Biochemist: The target is exodeoxyribonuclease III from Otophysi, possibly just one domain of it: MCFTNLISLLMRLFGWIYRKVMISDDGVETPVFFDLETTGLDTSTCDIVQLSAISGENSFNAYMLPRCRMTDGAARVTGLTVHDGTLHLHRRPVSTTPHRQALTGFISFLKTVNRPFLVGHNSIRFDWPILMRVLKEFGLSEEFGEVVSGCVDTLSMSREMFRLERYSQPFLVLHFLRQTYGAHDATEDARTLQELYGVWKPS

The starting binder is a nanobody, numbered sequentially along its chain: QVQLVESGGGLVQAEGSLRLSCLVSGDIFNYLNPGWYRQAPGKQREFVARIFSTGKTDYADSVRGRFTISKDNSKKTLYLQMGSLQPEDTAVYYCRLLAWMIYWGQGTQVTVSS

Here is the predicted structure of the unmutated complex.
């Protein structure tokens, strides 16, 4: 065993021990930051194309071949398109997962988190109703509801906590983190939301 | 706006019982998995119990079998029935609600004398 590998192993073990002790006894629910990319903006009819989630250093990401047409607006904004029955991101093919498997994988990810709750930006009006509808379609509402304790909307939260001109995620990221940020990459959207939440330290 | 108001705390002898109540103002109670937490002097706040929208319950190991969480959606009230109380159960008890914001009540003191 290389000396460098032994140090890396010990640091991973320490991280595991620290995480187990601190998570199990703090009594606080753990945020899971999530974002959806969809075929359109109509929460009653659109389909999920990407579901991303982040909690700490752990992440989940799944692409799904949409069951309805990508609107031109959604394609332009997200870079997601369907060509010859294959999903592409920025004109490069990406691997997809059937919706049921993606959703059960997401629920499995949530089960690895101690007392998870979802955090999303504008999620009460957009991401949450879409997710709930699609979970119900696949008969997963009860399984999900027994794992997730609730959902926090950082748009609503920021409006109550601060007096600002704007509350869009790009504005909040620039204002609190002093970063420019590439919107509509669901993984990066979820990661920057985790950073904002950490700075705000809502209790 | 949402407010949480706990009541039912007090002084009780060991092996006694108390019932805590948490009145939730607002229209969101039926969509949440509300819960009870407690904080003893000099200690970190810890999870006690929660109830899911399905009616399923989850308890900390230290209270399982002695405490029962329930809710009454028509009264917008969360309950914690505490039985077989011990001095180690002495703490301020809080109800908590997750919605678009994180909401805590003001707390109610429970003191268990030996």
């Amino acid at each position: 065993m290389c000396f460098t590998n032994l140090i890396s192993l010990l640091m991973r073990l320490f991280g595991w021990i620290y995480r187990k002790v601190m998570i199990s006894d703090d009594g606080v629910e753990t945020p899971v930051f999530f974002d959806l990319e969809t075929t359109g903006l109509d929460t009653s009819t659109c389909d999920i194309v990407q579901l991303s989630a982040i909690s700490g250093e752990n992440s989940f990401n799944a692409y799904m071949l949409p069951r309805c047409r990508m609107t031109d607006g959604a394609a332009r904004v997200t870079g997601l398109t369907v060509h010859d029955g294959t999903l592409h991101l920025h004109r490069r093919p990406v691997s997809t997962t059937p919706h049921r498997q993606a959703l059960t994988g997401f629920i499995s990810f949530l089960k690895t988190v101690n007392r998870p709750f979802l955090v999303g930006h504008n999620s009460i009006r957009f991401d949450w109703p879409i997710l709930m509808r699609v979970l119900k379609e696949f008969g997963l509402s009860e399984e999900f509801g027994e794992v997730v304790s609730g959902c926090v909307d950082t748009l609503s939260m920021s409006r109550e906590m601060f007096r600002l001109e704007r509350y869009s995620q790009p504005f909040l990221v620039l204002h609190f983190l002093r970063q420019t940020y590439g919107a509509h990459d669901a993984t990066e959207d979820a990661r920057t939301l985790q950073e904002l939440y950490g700075v705000w330290k809502p209790s | 706006q949402v407010q949480l108001v706990e009541s039912g705390g007090g002084l009780v002898q060991a092996e006694g019982s108390l019932r805590l109540s948490c009145l939730v103002s607002g229209d969101i109670f039926n969509y949440l998995n509300p819960g009870w937490y407690r904080q003893a002097p000099g200690k970190q706040r810890e999870f006690v119990a929660r109830i899911f929208s399905t009616g399923k319950t989850d308890y900390a190991d230290s209270v399982r079998g002695r405490f029962t969480i329930s809710k009454d959606n028509s009264k917008k009230t969360l309950y914690l029935q505490m039985g077989s109380l011990q001095p180690e159960d002495t703490a301020v008890y809080y109800c908590r609600l997750l919605a678009w914001m994180i909401y805590w009540g003001q707390g109610t003191q429970v003191t268990v004398s030996s």

Structural biologist: All structures and binding effects here are computed estimates, and none has been tested by experiment.

Biochemist: Suppose I claim that R96D is predicted to bind better than the starting design. Agree or disagree?

Structural biologist: Disagree; it is predicted to bind worse. Arg96, in the binder's CDR3, forms a salt bridge with Glu29 in a target loop. Aspartate reverses the charge, probably turning attraction into repulsion, and the mutant has no reliable pose.

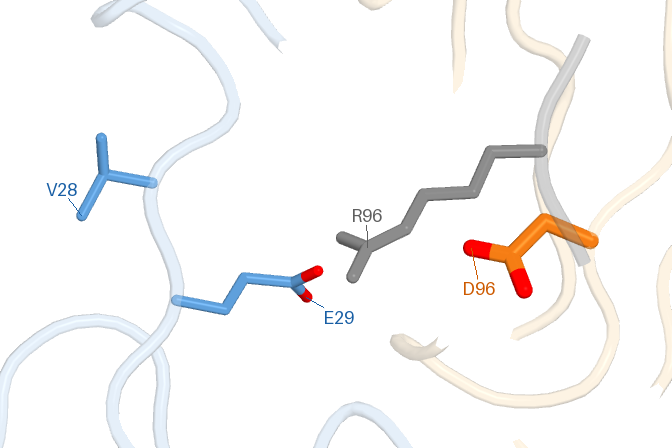
R96D beside the target's Val28 and Glu29, with the old side chain gray, the new one orange and target residues blue. The close-ups each come from a single predicted structure, whose polar contacts are dashed; the discussion ignores those that don't recur across predictions.

Biochemist: Is predicted binding preserved with I102V?

Structural biologist: No, it's reduced. Ile102 in CDR3 rests against Pro202 and Ser203 at the end of the target chain. Valine is one carbon shorter and may fill that space less well, though the mutant's placement is uncertain.

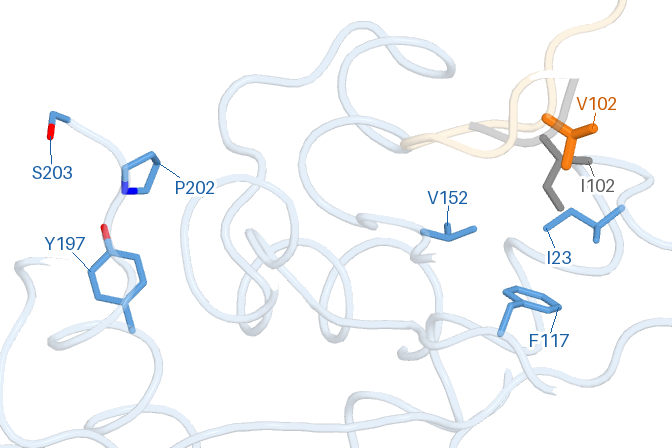
I102V with target residues including Phe117, Val152, Pro202 and Ser203.

Biochemist: What is the expected outcome of Y103G?

Structural biologist: Probably diminished binding. Tyr103 in CDR3 has no consistent contact with the target, yet the mutant finds no convincing pose. Contacts don't explain this; glycine may leave the loop too flexible.

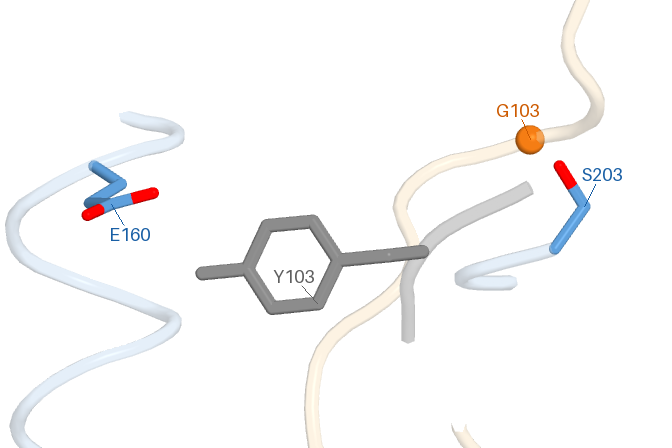
Y103G laid onto the earlier design's pose, with the target's Glu160 and Ser203.

Biochemist: Could Y103W boost the predicted affinity?

Structural biologist: Yes, it likely does. Tryptophan makes no lasting target contact either, but the binder's Thr54 now packs against the target's Glu142, and its Leu98 against Gly150. A large ring here may support the loop and help indirectly. Y103W becomes the incumbent, the best design so far and the base for further changes.

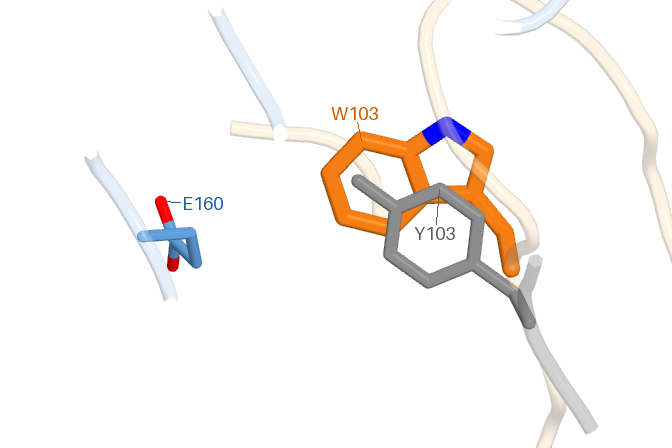
Y103W with the target's Glu160.

Biochemist: Sort W100V by its prediction: stronger binder, weaker binder or no change?

Structural biologist: No change. Trp100 in CDR3 touches the target's Ile124 and forms a backbone-to-backbone hydrogen bond with Asp153, on a strand. Valine keeps both and adds a backbone bond to Cys151. Elsewhere, the binder's Asn33 gains a bond to the backbone of target Gly145, while Leu98 loses Gly150. The large ring seems dispensable, but the incumbent stays.

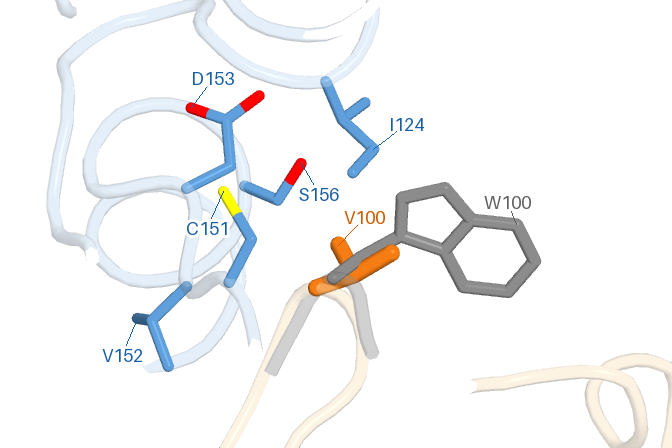
W100V with target residues including Ile124, Cys151 and Asp153.

Biochemist: Claim: I102E beats the incumbent in the predictions. Do you agree?

Structural biologist: No, it is predicted to bind far worse. The incumbent's Ile102 packs against the target's Ser203, whereas the glutamate mutant cannot be placed with confidence. Together with valine, this suggests a need for a nonpolar side chain of sufficient size.

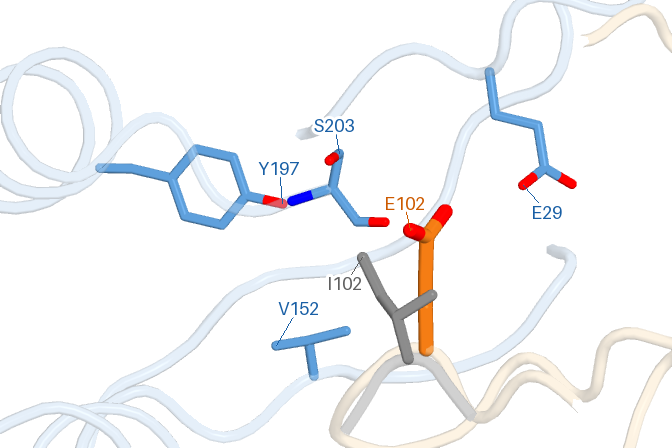
I102E laid onto the earlier design's pose, with the target's Glu29, Val152, Tyr197 and Ser203.

Biochemist: Does modelled binding survive L98E?

Structural biologist: No, it falls sharply. Leu98 in CDR3 lies against the target's Phe117 and Gly150. Burying a carboxylate on that nonpolar patch is probably costly, and no dependable pose emerges.

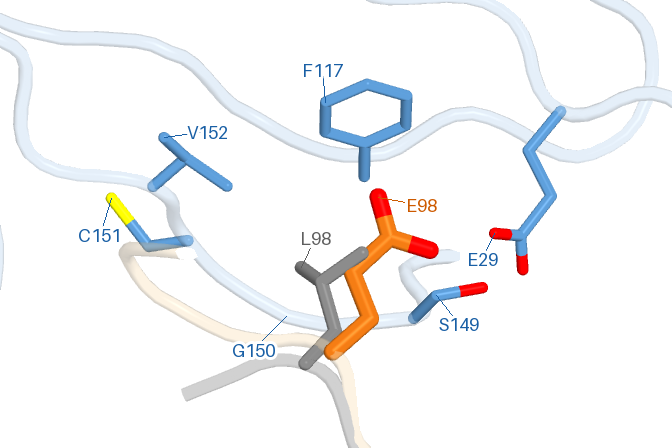
L98E laid onto the earlier design's pose, with target residues including Glu29, Phe117 and Gly150.

Biochemist: What should we expect from L98D?

Structural biologist: Probably greatly diminished binding, again without a trustworthy pose. Aspartate has the same charge and even less hydrocarbon to replace leucine's packing on the target's Phe117 and Gly150. Nearby Glu29 on the target may also repel either acid.

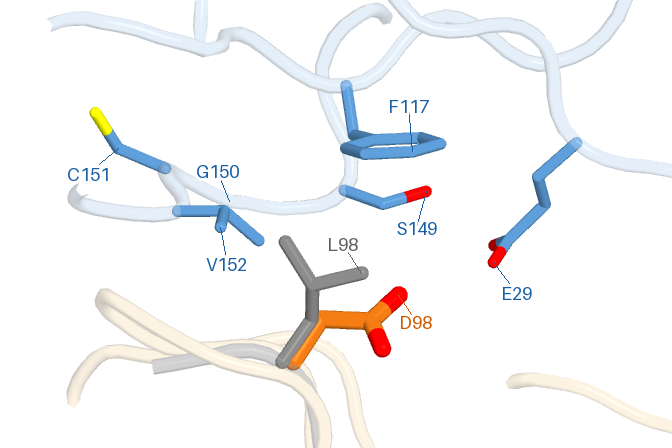
L98D laid onto the earlier design's pose, with target residues including Phe117, Gly150 and Val152.

Biochemist: Could S53D strengthen modelled binding?

Structural biologist: No, it likely weakens it. Ser53 in CDR2 has no regular target contact and the mutant's pose is unresolved, so the cause is unclear. Its neighbours Phe52 and Thr54 touch the target's Glu146, so another negative charge may be unwelcome.

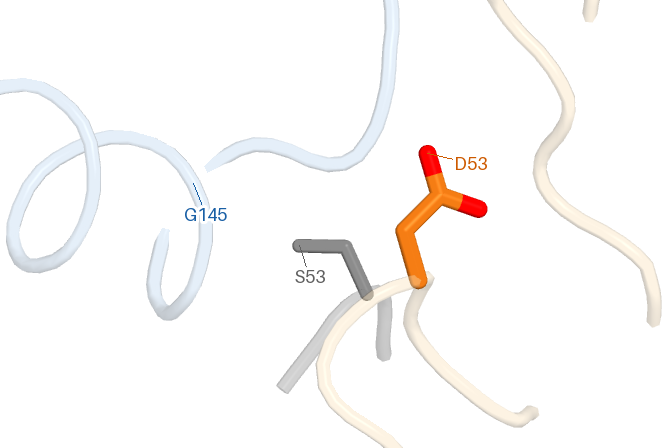
S53D with the target's Gly145.

Biochemist: Which predicted bin takes R96Y: stronger, weaker or unchanged?

Structural biologist: Weaker, by a large margin. Tyrosine cannot replace Arg96's salt bridge to the target's Glu29, and the mutant has no settled placement. Since neutral and negative replacements both fare worse, the positive charge itself probably matters.

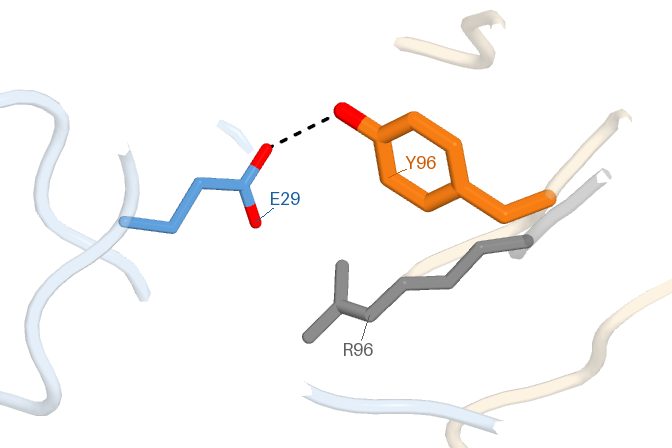
R96Y with the target's Glu29.

Biochemist: I propose that L98F is a better predicted binder than the incumbent. Agree or disagree?

Structural biologist: Agree, it is predicted to bind better. Phenylalanine keeps leucine's contacts with the target's Phe117 and Gly150 and adds Glu29, Ser149 and Val152, so the flat ring appears to fill the site more completely. The binder's Ile102 also reaches Phe117. At the target's Arg115, a salt bridge from binder Asp58 disappears, but so does a close like-charge approach by binder Arg50. The incumbent is now Y103W+L98F.

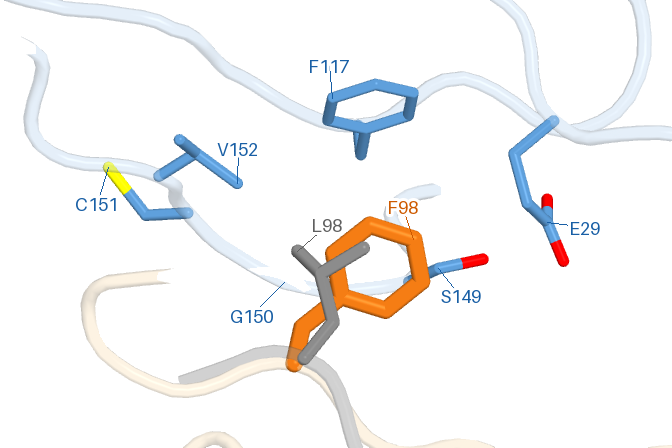
L98F with target residues including Glu29, Phe117, Ser149, Gly150 and Val152.

Biochemist: Is computed binding maintained with Y31I?

Structural biologist: Yes, essentially. Neither side chain at this CDR1 position touches the target consistently. The binder's Leu32 picks up target Gly150 while its Lys56 loses Glu146, which may roughly cancel. The change is not carried forward.

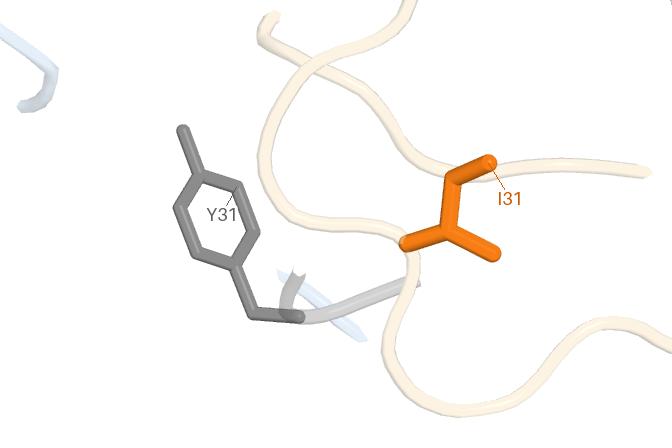
Y31I with the old binder laid onto the new pose and no target residue close enough to draw.

Biochemist: What is the forecast for F52G?

Structural biologist: Probably weaker binding. Phe52 in CDR2 packs against Glu146 on a target helix, and glycine loses that contact. The ring presumably covers the glutamate's hydrocarbon stem, showing how a charged residue can still offer a packing surface.

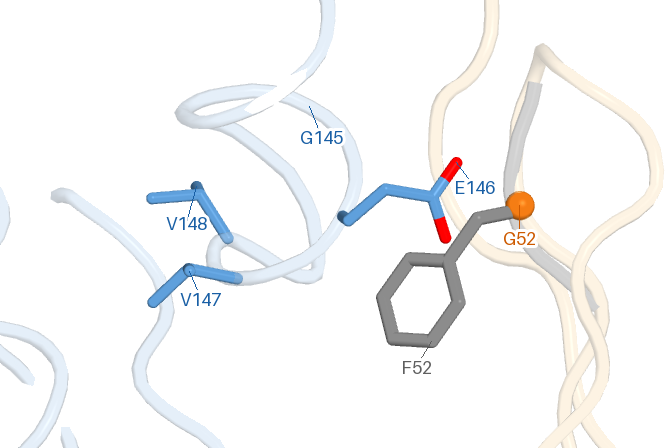
F52G with the target's Gly145, Glu146, Val147 and Val148.

Biochemist: Might W100S raise the computed affinity?

Structural biologist: Yes, it likely does. In this incumbent, Trp100 packs against the target's Ile124 and Ser156. Serine gives up that packing, keeps the backbone bond with Asp153 and forms a hydrogen bond to Ser156. Valine was neutral in the earlier background, so the hydroxyl may be the advantage. W100S joins the incumbent.

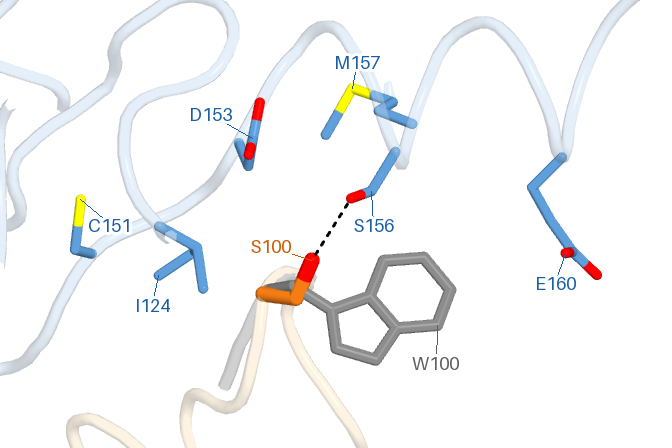
W100S with target residues including Ile124, Asp153 and Ser156.

Biochemist: Where do the predictions put F98W: stronger, weaker or level?

Structural biologist: Much weaker. Of Phe98's target partners, tryptophan retains only Ser149 and Gly150, losing Glu29, Phe117 and Val152. The double ring is probably too large to sit as phenylalanine does, so the incumbent stands.

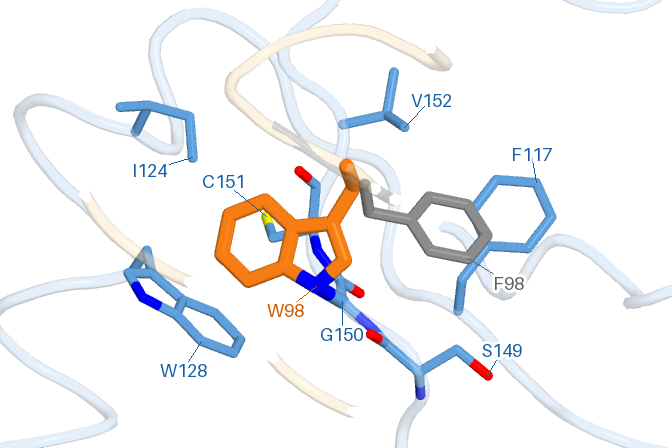
F98W with target residues including Phe117, Ser149, Gly150 and Val152.

Biochemist: Which design is best overall?

Structural biologist: L98F+W100S+Y103W, which is predicted to bind far better than the start, although confidence in its modelled interface is only moderate. Its sequence is: QVQLVESGGGLVQAEGSLRLSCLVSGDIFNYLNPGWYRQAPGKQREFVARIFSTGKTDYADSVRGRFTISKDNSKKTLYLQMGSLQPEDTAVYYCRLFASMIWWGQGTQVTVSS

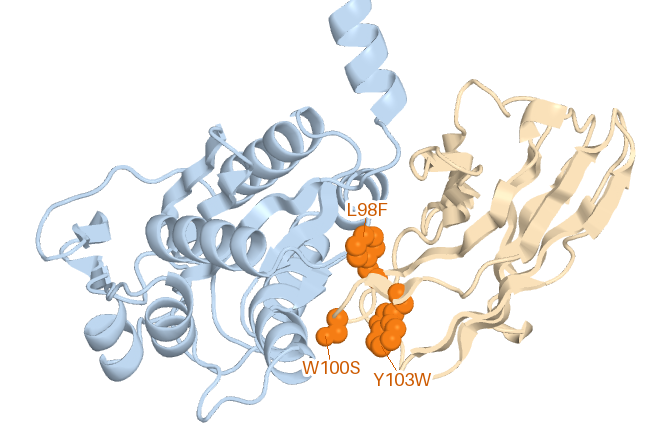
The final complex, with the target pale blue, the binder pale orange and the side chains that differ from the start as orange spheres.

Biochemist: So what does this target want from a binder?

Structural biologist: The predictions favor a CDR3 with arginine at 96 to pair with the target's Glu29, phenylalanine at 98 over Phe117 and Val152, and isoleucine at 102 against those same two residues. At 100 they favor serine, bonding to Ser156 while its backbone pairs with Asp153. Tryptophan at 103 seems to help indirectly.

In CDR2, they favor keeping Phe52 against the target's Glu146, alongside Thr54 and Lys56. The binder's Asn33, Tyr37, Phe47, Arg50 and Met101 also make contacts, but their importance is unexplored.

The predictions disfavor acids at 53, 96, 98 and 102, glycine at 52 or 103, tyrosine at 96 and valine at 102. At 98 they favor a close nonpolar fit, with phenylalanine ahead of both the smaller leucine and the larger tryptophan.